# Changing a minibinder against Snodgrassella 2-amino-4-hydroxy-6-hydroxymethyldihydropteridine pyrophosphokinase

Target sequence: MNTMTAVIALGANLNNPRQQVEAAMAALNQLTGVRVKAISPLYKTKPVGLTEQPDFVNAVVLVHTTLSALELLRALLKLEEQLGRVRDVPNGPRVIDLDLIDYHHQIFNDTDLVLPHPRAHERAFVMTPLAAIAPYYVIGTHGSASTLAAKLLKAQPDAVTIIADGQD

Starting binder, the first template: GAAERLRAHQKQFQHLREAAELLFKSDDDDEVPVFLEAVQMYYRALMREPNPDPALAAQFRRLIRATEREVARAERRAAQ

A model of the two together, with the target as the first chain:
């Protein structure tokens, strides 16, 4: 079988972050060799230690892909540039982050590619959305998304907040 | 050491068992073959140990067979 499942995390806190995340999901589904299979709810995450920065909007998608892990990573990096560049500010902050979290449960530990993402299991803004659409998804040796999200939310109950339709 | 590696394999199996219970109750039929590949990978990791624990190996094989049955069920649903 040449179709692989990958987990991609999305995050934005600038320039209408809900719209940025939604536009990125649509753009992912238009990539050659990539089909979005499941979309998590959107979540709001407060910036740690900062009082004036906007909240983040985070989500996770499952995709099916015919791309290799490295090809998919490169496509994500290219898409970040196309969607999230601030044209008037050289080296300005991105408006969208696209992170490859896992690729078909395969283990990569190369200079250009480390999967599963080495910190994803510690991040409620990844594990909570993933658990909403794929609670069974095992991240390396760390456990299922369901178990990891529960652990992270027990430690910090307000780490993420689901965004309902029609809410800011 | 060997005892620590055995405990790590046992813990991984428990993660996979929990995941299977959630997956097999879901409607995500497309992900069952993906899960089978993951279970097989971790089984091969166990079997690369010098003296793989026979009881744990048997548990992995039972999970593989159960997952194969779920793949077959998913394929039958897709054909209808």

All structures here are computed rather than measured, as is every verdict on whether a change helps binding.

## 1. Glu37Leu

The binder's Glu37 hydrogen-bonds to the target's His104. How does Glu37Leu affect the bound state?

Result: The bound state is predicted to be greatly destabilised, and the mutant cannot be placed reliably on the target. Leucine's side chain cannot make the hydrogen bond, which probably explains the loss.

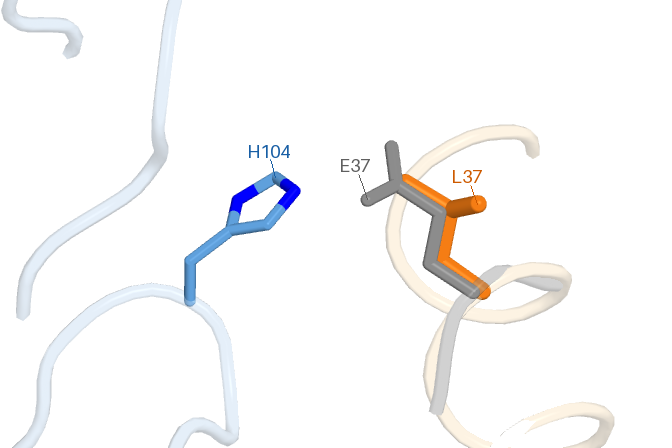
Glu37Leu beside target His104, with the old side chain gray, the new one orange and the target's residues blue. Dashes in these pictures mark polar contacts in a single prediction; the text counts only contacts that most of the models share.

## 2. Glu31Phe

The binder's Glu31 hydrogen-bonds to target Thr5 and His64 and rests against Thr5 and Tyr136. Does the Glu31Phe mutant bind more poorly or more strongly than the template?

Result: It is predicted to bind far more poorly. Phe31 meets target His105, Tyr136 and Tyr137 but leaves Thr5 and His64. The rigid ring may fit badly where glutamate sits.

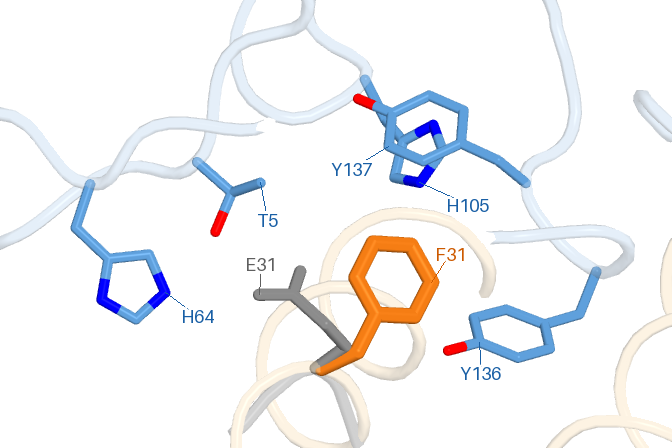
Glu31Phe with target Thr5, His64, His105, Tyr136 and Tyr137.

## 3. Leu22Ala

Leu22, on the binder's first helix, lies against target Pro135 and Tyr136. Does Leu22Ala weaken or strengthen the binder's grip?

Result: It sharply weakens the predicted grip, leaving no dependable pose. Alanine is probably too short to cover these two rings.

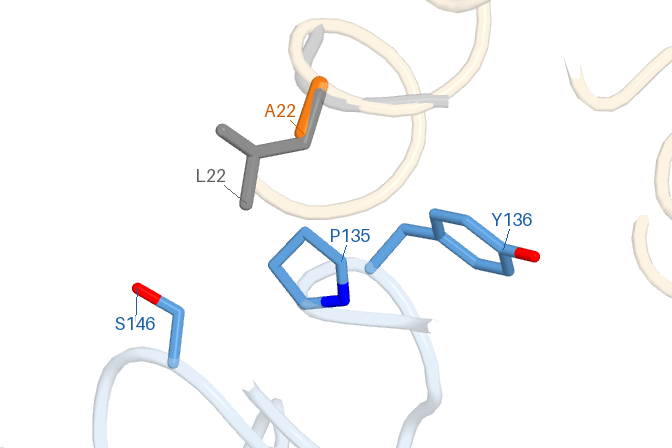
Leu22Ala laid onto the template's pose, near target Pro135, Tyr136 and Ser146.

## 4. His15Tyr

The binder's His15 sits against His142 and Gly143 in a target loop. Is the His15Tyr mutant a better binder than the template?

Result: No, it is predicted to be much poorer, and its placement is uncertain. The larger ring may not fit so close to the loop.

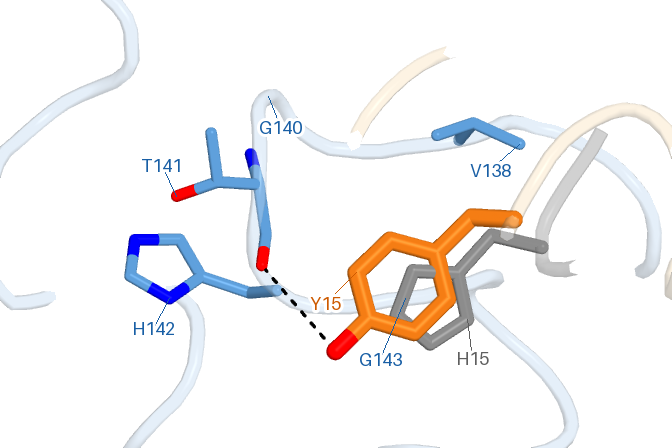
His15Tyr with target Val138 and the loop from Gly140 to Gly143.

## 5. Tyr42Val

The binder's Tyr42 hydrogen-bonds to the backbone of target Gly140. What does Tyr42Val do to the bound state?

Result: It strongly destabilises the modelled complex. The binder shifts, and Val42 only grazes target Gln106. Binder Gln12 loses target Gly140 and Thr141, while binder His15 trades His142 for Val138. New contacts with target Lys37 do not make up for this. The tyrosine ring may help keep the binder aligned.

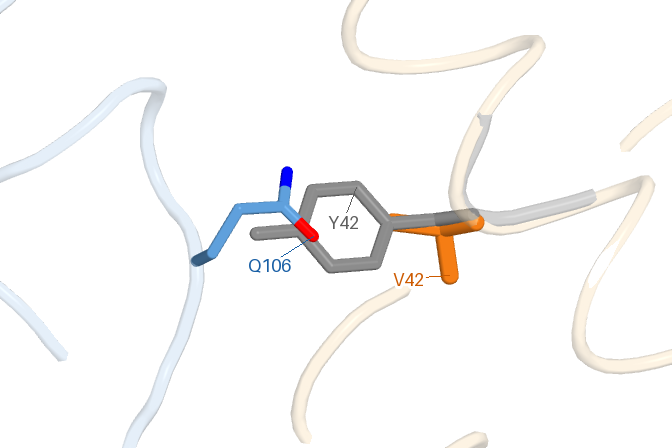
Tyr42Val near target Gln106, with the template laid onto the mutant's pose.

## 6. Asp30Glu

The binder's Asp30 forms a salt bridge with target Lys37 and touches His64. Does the Asp30Glu mutant bind more strongly than the template, more poorly or comparably?

Result: It is predicted to bind more poorly. Glu30 scarcely meets either partner, and binder Leu22 and Glu31 lose target Pro135 and Thr5, respectively. Since the charge is unchanged, the extra methylene probably misplaces the carboxylate.

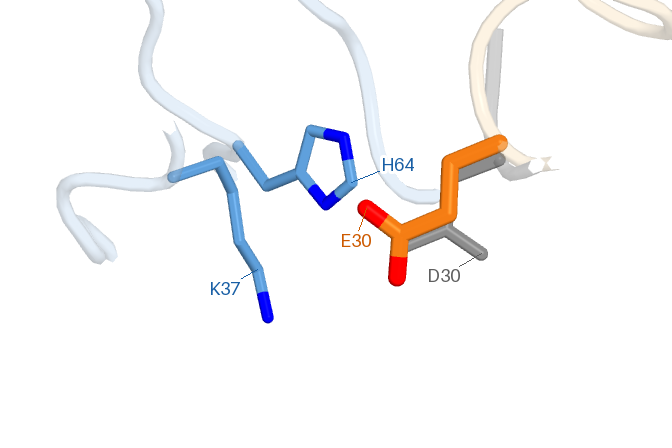
Asp30Glu with target Lys37 and His64.

## 7. Asp28Leu

Asp28, in the loop between the binder's helices, leans on target Tyr136 and hydrogen-bonds to it. Does Asp28Leu loosen or tighten the grip?

Result: It greatly loosens the predicted grip, and no convincing pose emerges. Leucine offers bulk but no hydrogen-bond acceptor on its side chain, suggesting that the polar contact matters.

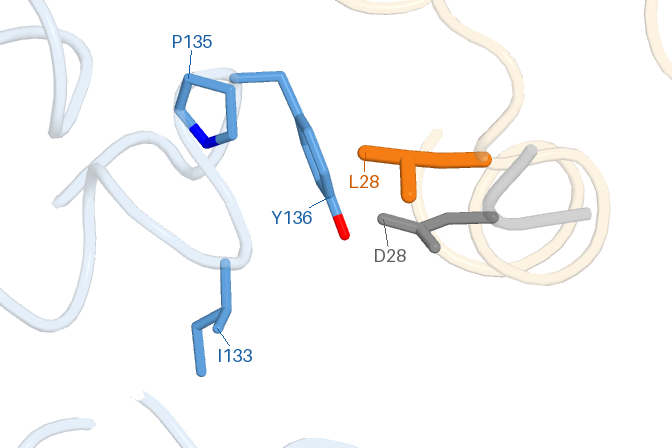
Asp28Leu with target Ile133, Pro135 and Tyr136.

## 8. Glu31Met

The binder's Glu31 still hydrogen-bonds to target Thr5 and His64 and touches Tyr136. Is the Glu31Met mutant a better binder than the template?

Result: Yes, it is predicted to be better, and it becomes the template. Met31 gives up both hydrogen bonds but nestles among target Thr5, Leu62, Tyr136 and Tyr137. Its flexible, nonpolar chain probably suits this largely hydrophobic patch, reaching Leu62 and keeping Thr5 where phenylalanine does neither.

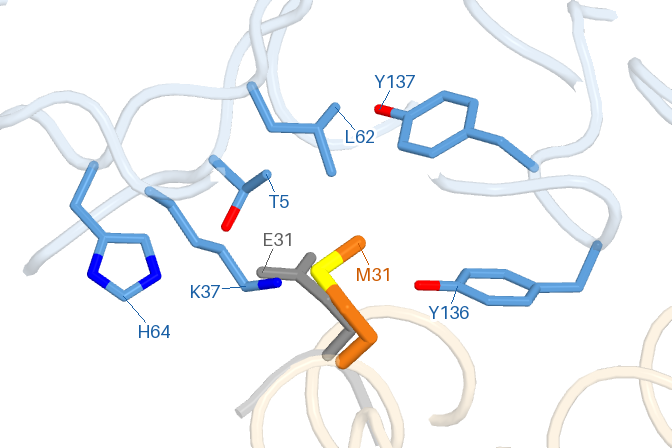
Glu31Met with target Thr5, Lys37, Leu62, His64, Tyr136 and Tyr137.

## 9. Met41Lys

Met41, on the binder's second helix, rests on target His105. How would you characterise the impact of Met41Lys on the bound state?

Result: The bound state is predicted to be stabilised, and the change joins Glu31Met in the template. Lys41 hydrogen-bonds to the backbone of His105. The likely advantage is that lysine keeps a long reach while adding a donor for a backbone carbonyl.

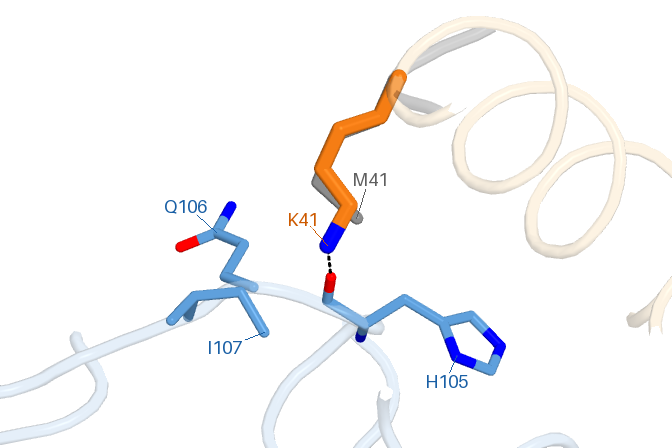
Met41Lys with target His105, Gln106 and Ile107.

## 10. Asp28Leu

In this template, the binder's Asp28 has a salt bridge to target Lys37 as well as its hydrogen bond and packing with Tyr136. Does the Asp28Leu mutant bind more poorly or more strongly here?

Result: Predicted binding is far poorer, again without a reliable pose. The gains at positions 31 and 41 apparently cannot cover for the missing carboxylate.

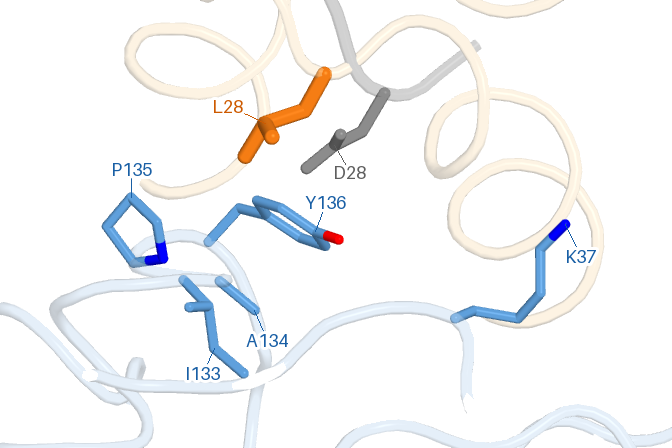
Asp28Leu with target Lys37 and Ile133 through Tyr136.

## 11. Tyr42Arg

The binder's Tyr42 retains its hydrogen bond to the backbone of target Gly140. Does Tyr42Arg weaken or strengthen the grip?

Result: It weakens the computed grip severely. Arg42 merely brushes target Ile107, Gly140 and Thr141. Binder Gln12 loses its bond to Gly140, and binder Asp30 and Met31 stop packing against target Lys37. A flexible, charged donor seems a poor substitute for the ring.

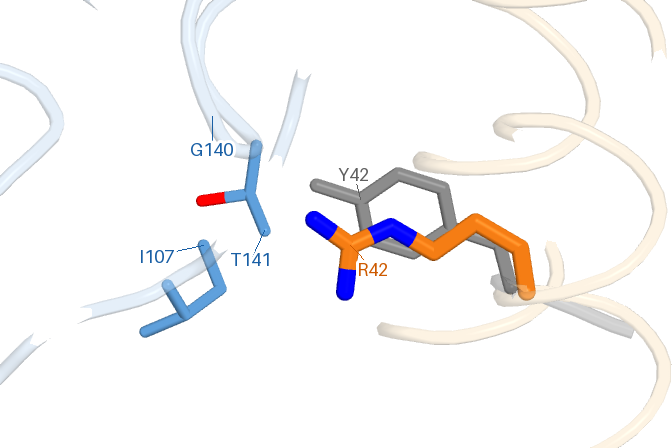
Tyr42Arg with target Ile107, Gly140 and Thr141.

## 12. Ala38Leu

Ala38, on the binder's second helix, touches target His105. Is the Ala38Leu mutant a better binder than the template?

Result: Yes, predicted binding improves, and the change is carried forward with Glu31Met and Met41Lys. Leu38 keeps His105 and also reaches target Val138, probably filling space that alanine leaves empty. The gain comes even though binder Tyr42 loses its hydrogen bond to target Gly140.

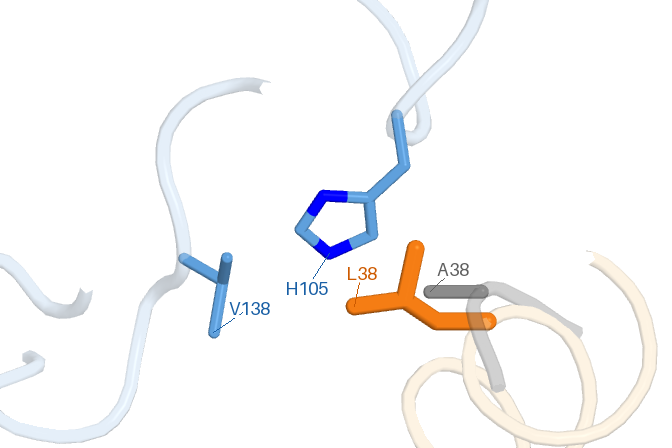
Ala38Leu with target His105 and Val138.

## 13. Leu22Lys

The binder's Leu22 covers target Pro135 and Tyr136. How does Leu22Lys affect the bound state?

Result: The modelled complex is destabilised. Lys22 keeps both contacts and adds target Ser146, but binder Asp28 loses its salt bridge to target Lys37, and binder Asp30 loses packing with Lys37 and a hydrogen bond to His64. Taken with the alanine mutant, this suggests that the site needs both bulk and nonpolar character.

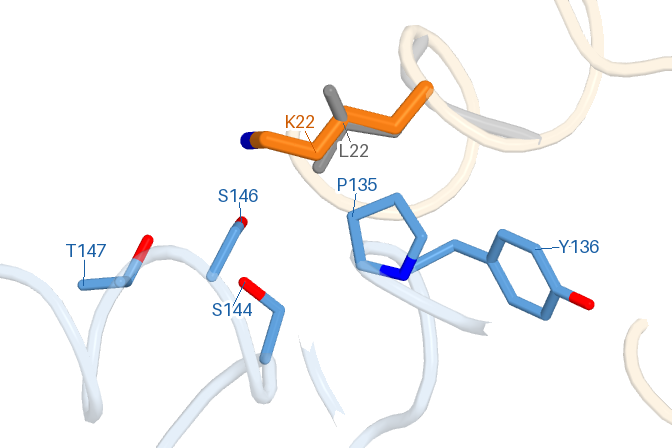
Leu22Lys with target Pro135, Tyr136, Ser144, Ser146 and Thr147.

## 14. Tyr42His

The binder's Tyr42 now only skims target Gly140 and Thr141. Does the Tyr42His mutant bind more strongly than the template, more poorly or comparably?

Result: Predicted binding is comparable, and the template keeps tyrosine. His42 makes no lasting target contact, so a ring here may serve mainly to support the binder's shape. Binder Asp28 and Asp30 lose the same contacts as in Leu22Lys, though Asp30 gains packing with target His64. Those losses therefore need not be costly.

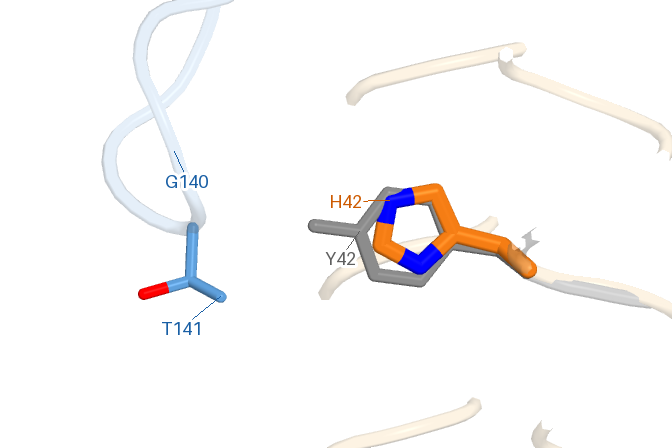
Tyr42His with target Gly140 and Thr141.

## 15. Tyr42Lys

The binder's Tyr42 remains at the fringe of target Gly140 and Thr141. Does Tyr42Lys loosen or tighten the grip?

Result: It loosens the predicted grip. Lys42 finds no steady partner, and binder Gln12 loses target Thr141. Direct contacts do not explain the difference from histidine. However, valine, arginine and lysine all disturb Gln12, which hints that an aromatic ring helps position it.

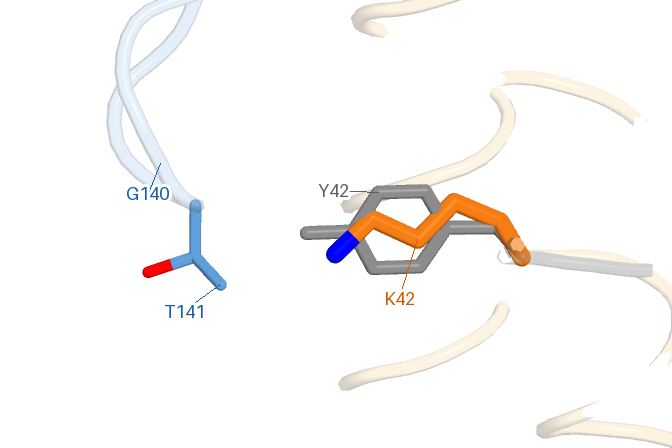
Tyr42Lys with target Gly140 and Thr141.

## 16. Leu23Val

Leu23, on the binder's first helix, presses against target Tyr136. Is the Leu23Val mutant a better binder than the template?

Result: No, it is predicted to be far poorer, with no trustworthy placement. Valine is shorter and less favorable in a helix, and either property could undermine the packing around Tyr136.

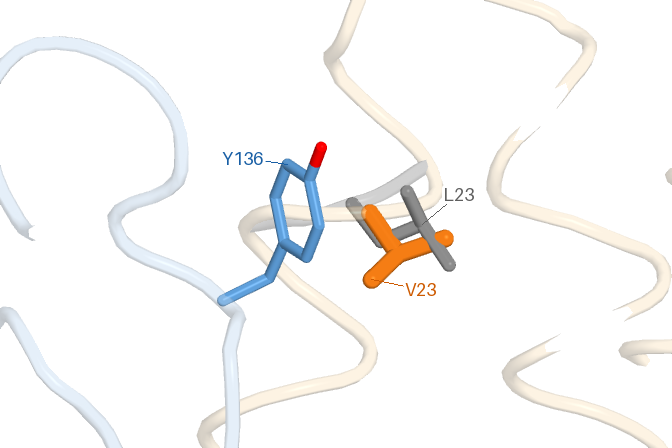
Leu23Val laid onto the template's pose, beside target Tyr136.

## 17. Glu37Leu

The binder's Glu37, now near Leu38 and Lys41, still hydrogen-bonds to target His104. What does Glu37Leu do to the bound state in this setting?

Result: The complex is again predicted to be greatly destabilised. Leu37 makes only glancing contact with His104. A large loss on both templates suggests that this histidine needs a polar partner.

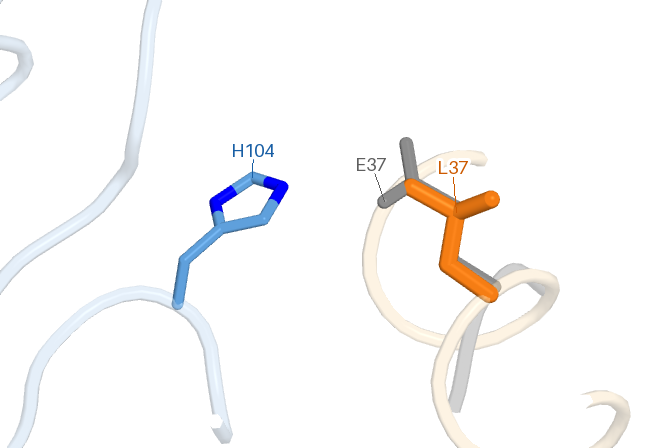
Glu37Leu beside target His104.

## 18. Gln12Asp

The binder's Gln12 hydrogen-bonds to the backbone of target Gly140 and lies against Thr141. Does the Gln12Asp mutant bind more poorly or more strongly than the template?

Result: It is predicted to bind more poorly. Asp12 hardly reaches Thr141 and loses the bond to Gly140, although binder Tyr42 regains its own. Aspartate is shorter and lacks glutamine's amide donor, which probably accounts for the loss.

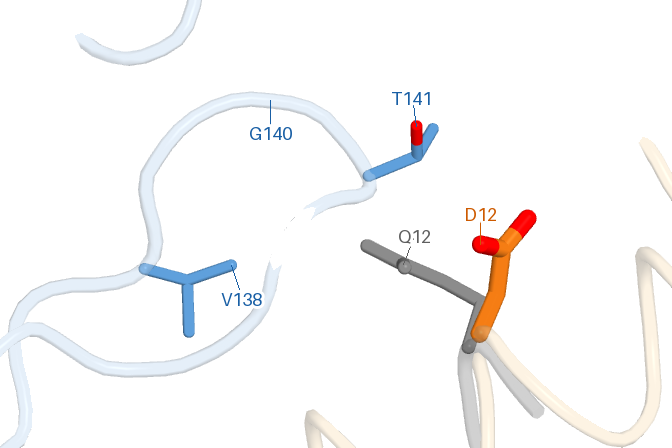
Gln12Asp with target Val138, Gly140 and Thr141.

## What the target wants

The best design is Glu31Met/Ala38Leu/Met41Lys. It is predicted to bind far better than the starting binder, and its interface is modelled with confidence.

Final sequence: GAAERLRAHQKQFQHLREAAELLFKSDDDDMVPVFLELVQKYYRALMREPNPDPALAAQFRRLIRATEREVARAERRAAQ

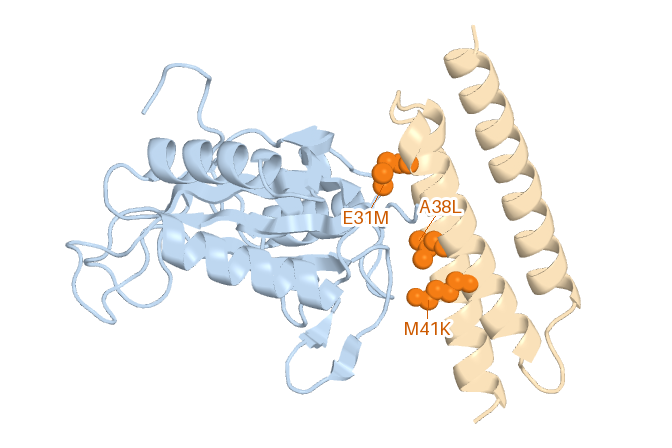
The final complex, with the target pale blue, the binder pale orange and the Glu31Met/Ala38Leu/Met41Lys side chains as orange spheres.

The predictions favor well-fitted nonpolar side chains along the target's stretch from Pro135 to Val138. Binder leucines at 22 and 23 cover Tyr136, a flexible methionine at 31 reaches Leu62 and Tyr137, and a leucine at 38 spans His105 and Val138.

Around this core, they favor polar groups of suitable length. The binder's Asp28 and Asp30 pair with target Lys37, its Glu37 with His104, and its Lys41 with the His105 backbone. Its Gln12 and His15 hold the target loop from Gly140 to Gly143. Binder position 42 does best with an aromatic ring, tyrosine or histidine, despite making little contact once Leu38 is present.

The predictions argue against shortening binder residues 12, 22 or 23, lengthening Asp30, or placing a large ring at 15 or 31. They also disfavor leucine in place of the acids at 28 and 37, lysine at 22, and valine, arginine or lysine at 42.